The starting design is a 66-residue helical minibinder directed against the UPF0225 protein GA0070604_3322 from Actinomycetes.

Target sequence: MARRGAGRGAAEGASGACPCGTGRPYPDCCGPIHRGVSTAATAEALMRSRFSAFAVGDVDHLLRSWHSSTRPATLRLDPGLRWLRLEVLGSDRGGLFDTAGTVRFRAHYREAGRPGTLEEHSRFVREDGHWTYLDAVPDRP

Starting design: MSEEEVEEEFKKLMEGFKKKKDFTKEAFKNIFKAYMSEVLAMYDGEGAEELFEKYKEEFLEWLKKQ

The binder meets the target with its first two helices and the loop between them. Leu13 and Phe17 of helix 1 and Phe23 of the loop gather around the target's Phe97, and Phe23 also reaches target Arg126. Along helix 2, Asn30 hydrogen-bonds to target His130 and Lys33 to the backbone of target Val37, while Ile31, Ala34 and Tyr35 rest against target Arg126, Ala41 and Leu96, respectively.

All structures and effects described here are inferred from computational predictions, not measured. Each trial is compared with the reference, the best design so far.

Trial 1 makes the replacement K29E in helix 2, where the lysine has no lasting contact with the target. Predicted affinity is essentially unchanged, and the starting design remains the reference. Glu29 finds no partner either, which probably explains why the charge reversal is tolerated, though binder Phe23 picks up target Thr99.

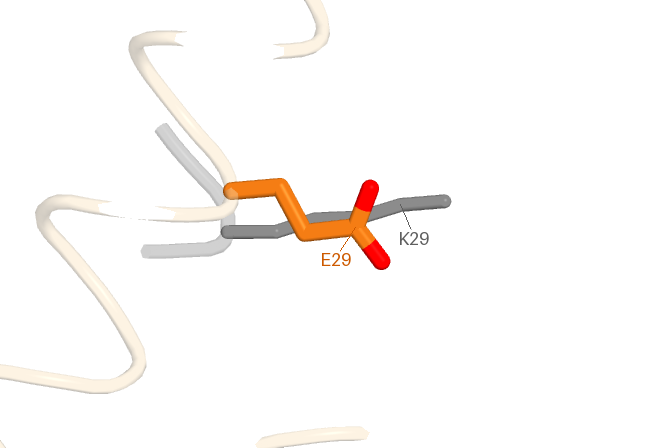
K29E, with the old side chain gray and the new one orange; target residues, blue in the close-ups, are too distant to appear here. These views use one predicted model apiece and draw its polar contacts as dashes; the description keeps to bonds found in a majority of the models.

Trial 2, N30F/Y35L, replaces the asparagine bonded to target His130 and the tyrosine lying against target Leu96. Predicted affinity falls steeply. The binder can no longer be placed reliably, so the loss cannot be traced to particular contacts or to either replacement.

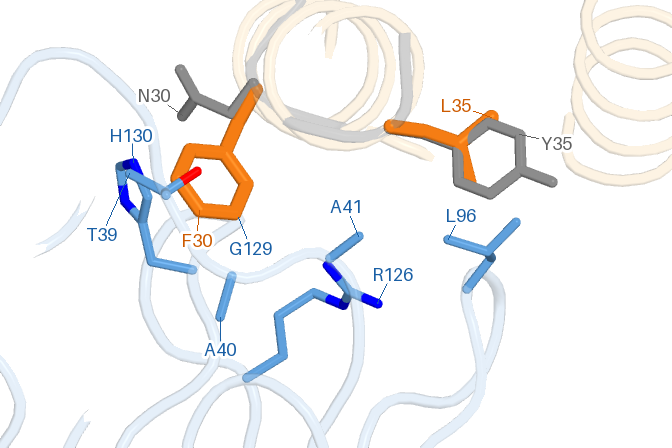
N30F/Y35L laid onto the reference pose, with target Ala41, Leu96 and His130.

In trial 3, A34V enlarges the helix 2 residue that sits against target Ala41. The predicted effect is negative. No dependable pose emerges, but valine's branched side chain may need more room than this spot offers.

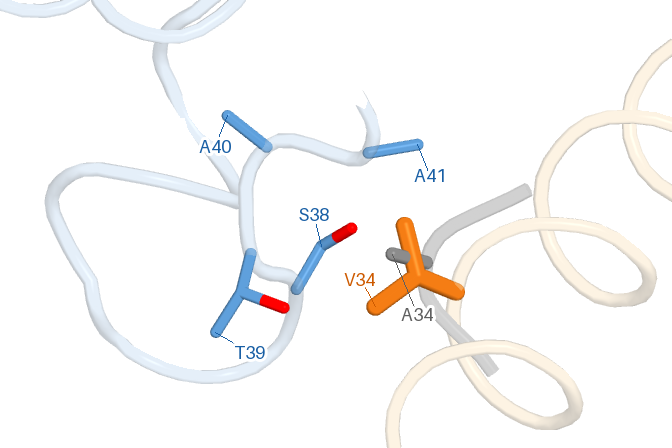
A34V beside target residues Ser38 to Ala41.

Trial 4 tests F23W/Y35V, changing the loop residue that touches target Phe97 and Arg126 along with the tyrosine on target Leu96. A large fall in predicted affinity follows, and the binder's position becomes uncertain. Crowding by tryptophan and the shorter reach of valine are both possible causes.

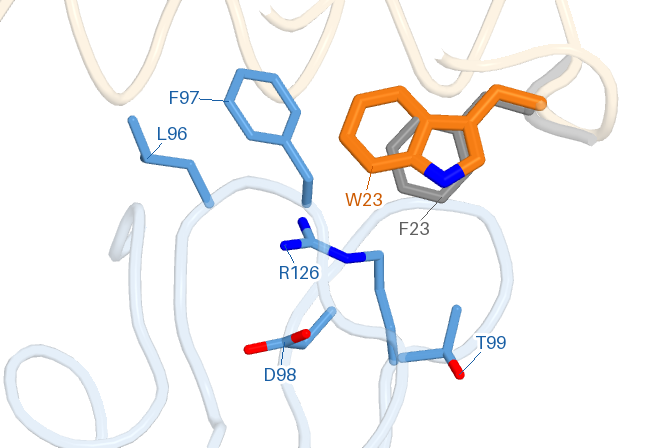
F23W superimposed on the reference pose, near target Phe97, Thr99 and Arg126.

Trial 5 introduces N30I, exchanging the amide bonded to target His130 for a hydrocarbon. Predicted affinity rises sharply, and this variant becomes the reference. Ile30 lies against both Gly129 and His130 of the target, and binder Phe23 gains target Thr99. Covering this patch with a nonpolar side chain seems worth more than the hydrogen bond, perhaps because a polar group must give up water to form that bond.

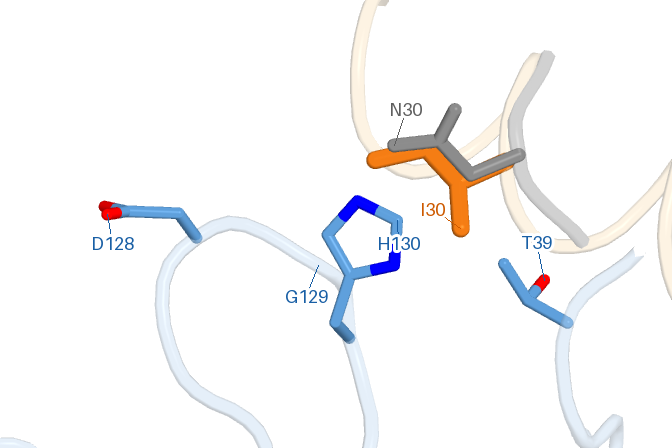
N30I with target Thr39, Asp128, Gly129 and His130.

Trial 6, A34L/A41Q, alters two alanines of helix 2: Ala34 contacts target Ala41, while the binder's own Ala41 only grazes target Arg24. The predicted effect is strongly negative, with no reliable pose. Crowding at position 34 would agree with the valine result, although the glutamine may contribute.

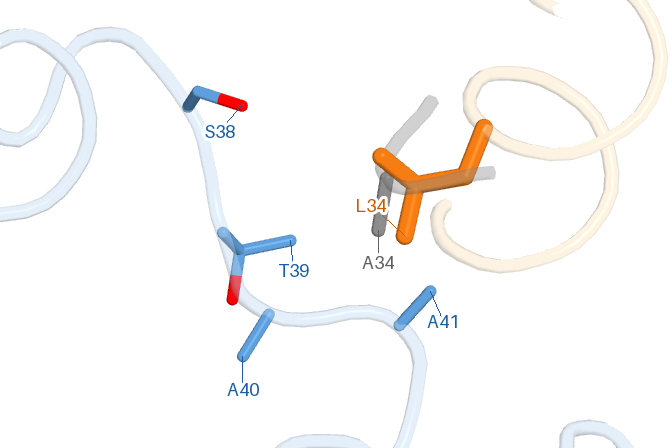
A34L next to target Ser38, Thr39, Ala40 and Ala41.

In trial 7, F23L removes the aromatic ring that now rests on target Phe97 and Thr99. Predicted affinity falls. Leu23 keeps only Phe97, binder Lys20 loses a hydrogen bond to that residue's backbone, and binder Tyr35 leaves target Ala41, although binder Ile31 gains target Leu96. Leucine is hydrophobic too, so the size and flat shape of the ring probably matter.

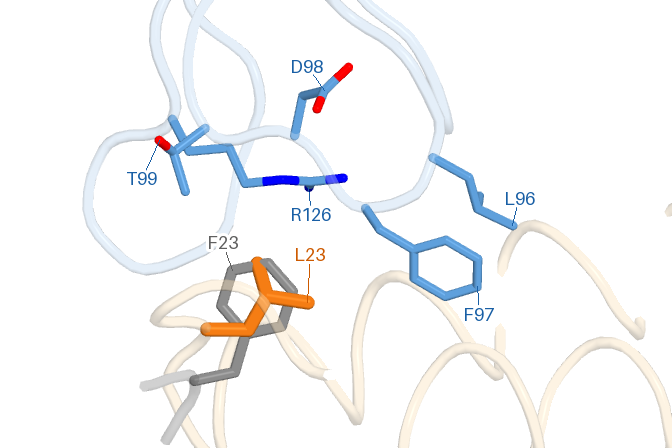
F23L among target Leu96, Phe97, Thr99 and Arg126.

Trial 8 applies I30R to the isoleucine covering target Gly129 and His130. Predicted affinity falls a long way. Arg30 merely brushes those residues, suggesting that a long, charged chain covers them poorly. Binder Ile31 gains target Leu96 and Phe97, but Leu13 loses its contact with Phe97, Lys20 its hydrogen bond to the Phe97 backbone, and Phe23 its contact with target Thr99.

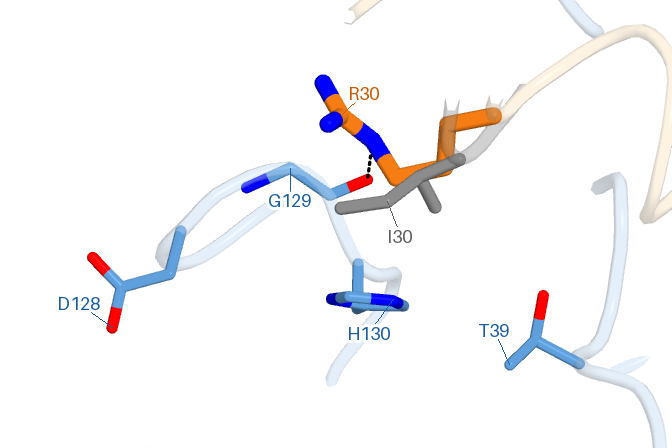
I30R alongside target Asp128, Gly129 and His130.

Trial 9 is G16W/A34H. Gly16 in helix 1 scarcely reaches target Phe97, and Ala34 sits on target Ala41. The predicted effect is large and negative. Trp16 contacts target Leu96, Phe97 and Arg126, and His34 retains Ala41, but the binder shifts: its Phe17 and Phe23 leave Phe97, and its Lys20 loses the backbone hydrogen bond. The added bulk apparently makes new contacts at the expense of better ones.

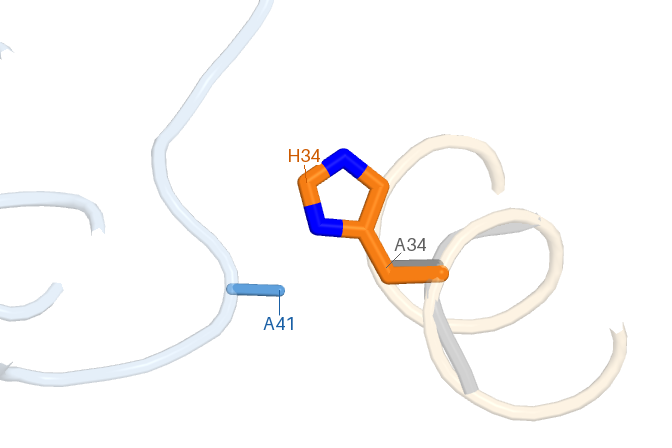
A34H and target Ala41, with the old binder laid onto the new pose.

Trial 10 combines A27E/E38Q/A48R. In helix 2, Ala27 lightly touches target Gly129, as Glu38 does target Ala41 and Ala45; Ala48 in helix 3 has no consistent partner. Predicted affinity rises, and all three replacements join Ile30 in the reference. The new residues engage the target no more than the old, though binder Met42 now settles against target Arg24. The contacts do not reveal which replacement helps.

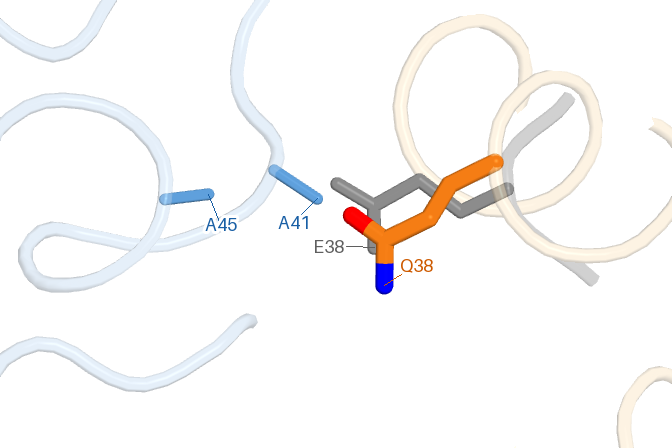
E38Q with target Ala41 and Ala45.

In trial 11, F17L/A34I/Y35W changes the phenylalanine on target Phe97, the alanine on target Ala41, and the tyrosine spanning target Ala41 and Leu96. The result is a steep fall in predicted affinity, without a trustworthy pose. A larger residue at position 34 is again a suspect, but either aromatic replacement could share the blame.

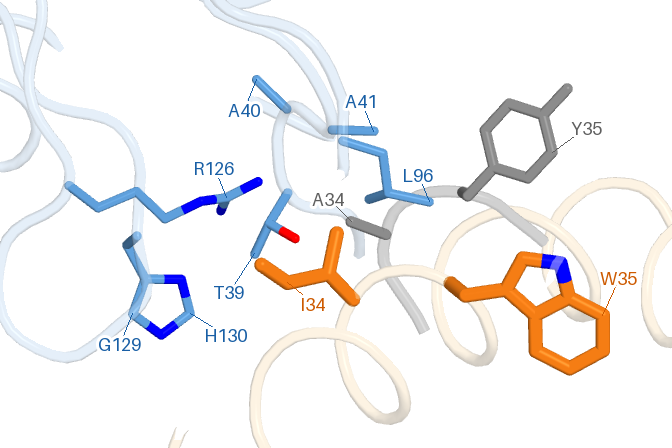
A34I/Y35W near target Ala41, Leu96, Arg126 and His130.

Trial 12, G16F/F23Q, adds a ring at the glycine bordering target Phe97 and removes the ring lying on target Phe97 and Thr99. The predicted effect is strongly negative. With the binding geometry unresolved, this trial cannot separate the two changes.

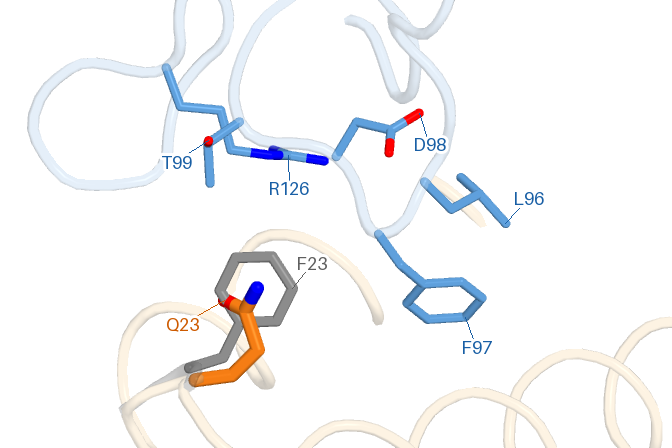
F23Q placed on the reference pose, with target Phe97, Asp98 and Thr99.

Trial 13 makes G16F alone, at the same glycine on the edge of target Phe97. Predicted affinity falls heavily, and the pose is again uncertain. This replacement could account for the previous loss, leaving F23Q unjudged. Together with the shift seen in the Trp16 variant, it suggests that helix 1 has little room for a ring here.

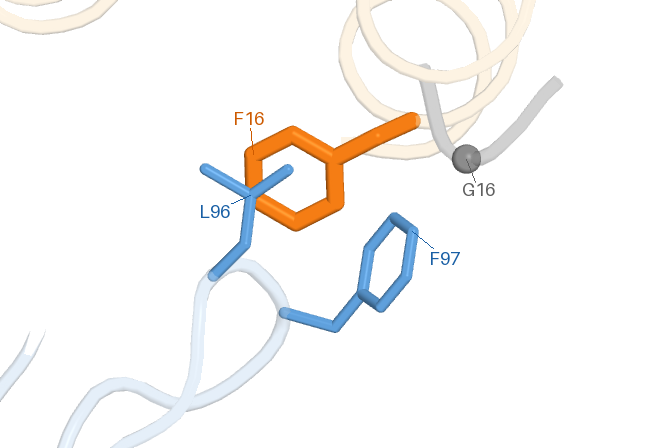
G16F beside target Leu96 and Phe97.

In trial 14, I30Q puts an amide in place of the isoleucine on target Gly129 and His130. The predicted effect is negative by a wide margin. Gln30 keeps only His130, while binder Phe23 and Met42 lose target Thr99 and Arg24, respectively. Asparagine, arginine and glutamine all trail isoleucine, which points to a preference for compact nonpolar packing.

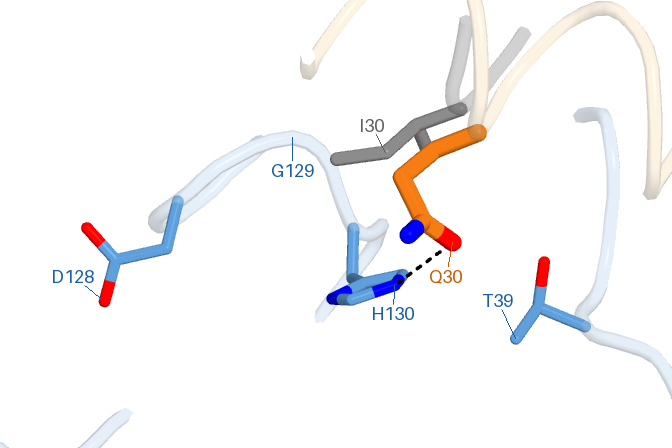
I30Q with target Thr39, Gly129 and His130.

Trial 15 tests K20M/A34W. The loop residue Lys20 leans on target Phe97 and hydrogen-bonds to its backbone, and Ala34 meets target Ala41. Predicted affinity falls sharply, and no clear pose remains. Methionine's side chain cannot donate that hydrogen bond, and tryptophan probably overfills position 34; either could be responsible.

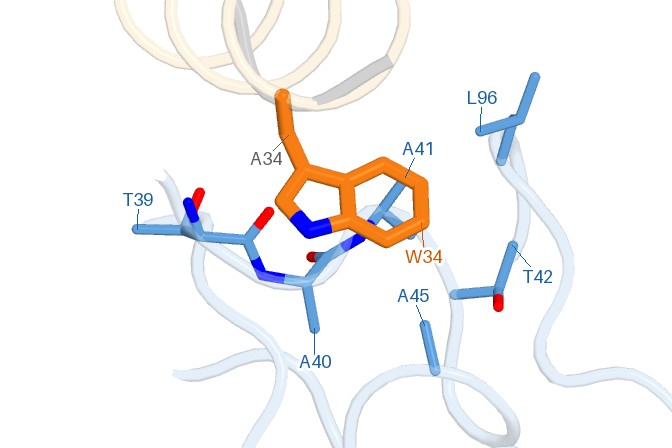
A34W overlaid on the reference pose, among target Thr39 to Thr42, Ala45 and Leu96.

Trial 16 makes M42E in helix 2, where methionine lies against target Arg24. Predicted affinity holds about level, so the reference keeps Met42. Glu42 preserves the contact and adds a salt bridge to Arg24. The attraction may be offset by the cost of drawing both charges away from water.

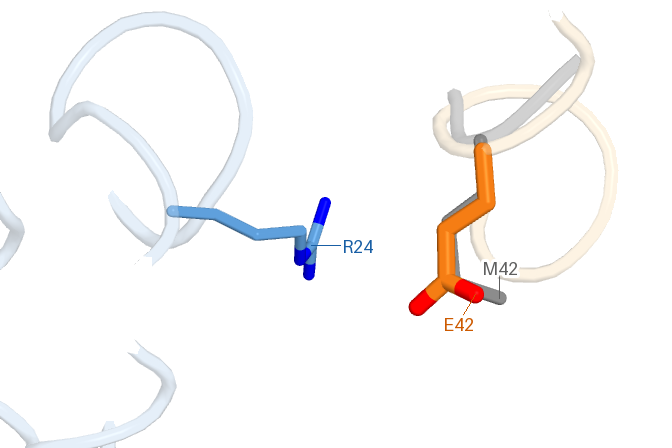
M42E and target Arg24.

Trial 17, F23Y/E27R, adds a hydroxyl to the ring on target Phe97 and Thr99 and reverses the charge of the residue skimming target Gly129. A large negative effect is predicted. Tyr23 stays on Phe97 and hydrogen-bonds to its backbone but loses Thr99, while Arg27 lies close to target Arg126. Binder Ile31 trades Arg126 for Phe97, which binder Leu13 no longer touches. Repulsion between the arginines is a plausible cause, though the tyrosine may also disturb the packing.

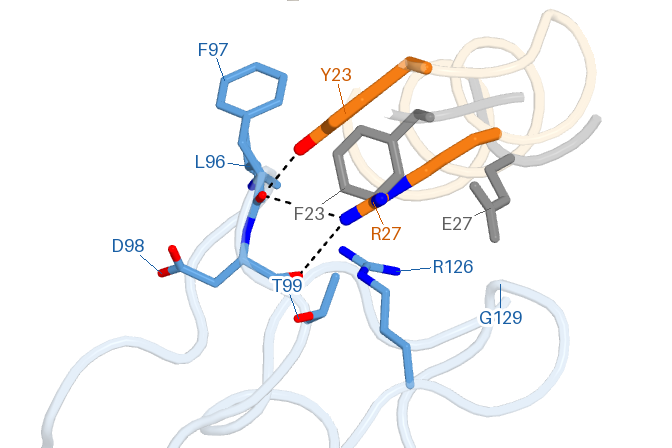
F23Y/E27R with target Phe97, Thr99, Arg126 and Gly129.

In trial 18, E27L/Q38E replaces the glutamate just touching target Gly129 and restores the original residue at position 38, on the fringe of target Ala41 and Ala45. The predicted effect is positive, and both replacements enter the reference. Leu27 nestles against target Arg126 and Gly129, whereas Glu38 only grazes target Arg24 and Ala41. Leucine plausibly extends the nonpolar surface beside Ile30, but its contribution is not isolated.

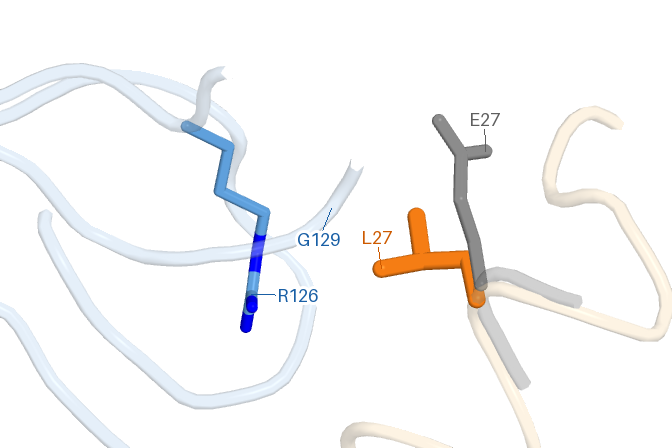
E27L next to target Arg126 and Gly129.

Trial 19, L27E/I30N, returns earlier residues to the positions covering target Arg126, Gly129 and His130. Predicted affinity falls greatly. Glu27 keeps Gly129 but loses its packing against Arg126, Asn30 regains the hydrogen bond to His130 but leaves Gly129, and binder Phe23 loses target Thr99. The result supports the inference that this patch favors hydrophobic cover over polar partners.

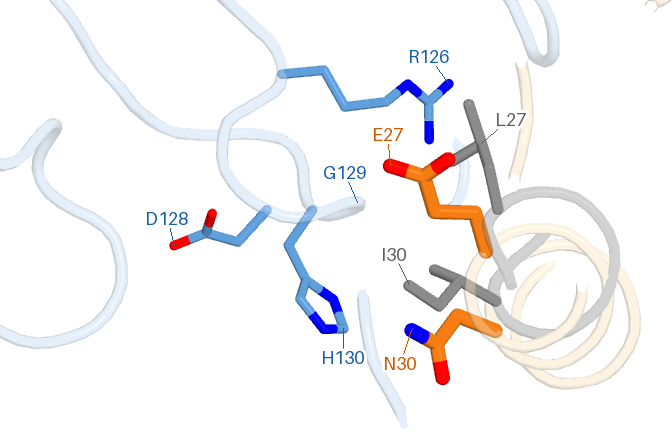
L27E/I30N with target Arg126, Asp128, Gly129 and His130.

The best design overall is the one from trial 18. It differs from the start by A27L/N30I/A48R, has a much higher predicted affinity, and forms a confidently modelled interface.

Final design: MSEEEVEEEFKKLMEGFKKKKDFTKELFKIIFKAYMSEVLAMYDGEGREELFEKYKEEFLEWLKKQ

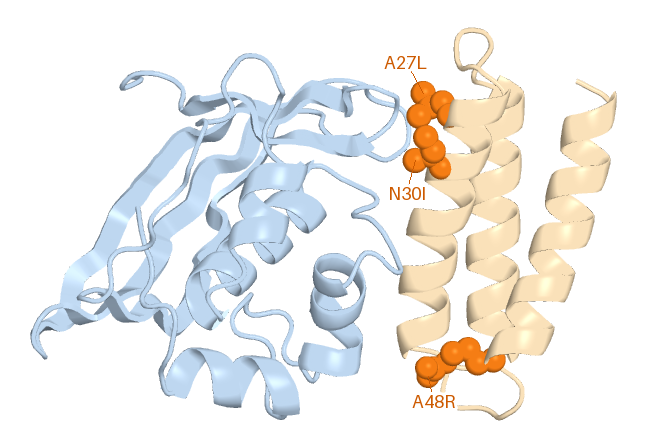
The final complex, with the target pale blue, the binder pale orange, and the side chains of A27L/N30I/A48R as orange spheres.

Against this target, the predictions favor a closely fitted, largely nonpolar face. Binder Leu27, Ile30 and Ile31 supply medium-sized aliphatic side chains over target Arg126, Gly129, His130 and Leu96, with the clearest evidence for isoleucine at position 30. Binder Phe17 and Phe23 meet target Phe97, and at position 23 phenylalanine does better than leucine. Binder Ala34 and Tyr35 cover target Ala41, with the tyrosine also reaching Leu96. Phe17, Tyr35 and the hydrogen-bonding Lys20 seem worth keeping, although each is replaced only in combination. Position 42 accepts methionine or glutamate against target Arg24, and Arg48 has no demonstrated role of its own.

The predictions argue against enlarging Ala34, putting a large ring at Gly16, using a polar or charged residue at position 30 and, less certainly, placing a positive charge at position 27 near target Arg126. An added hydrogen bond or salt bridge is no guarantee of higher predicted affinity; the favored designs cover the patch around target Gly129 while leaving the packing around target Phe97 intact.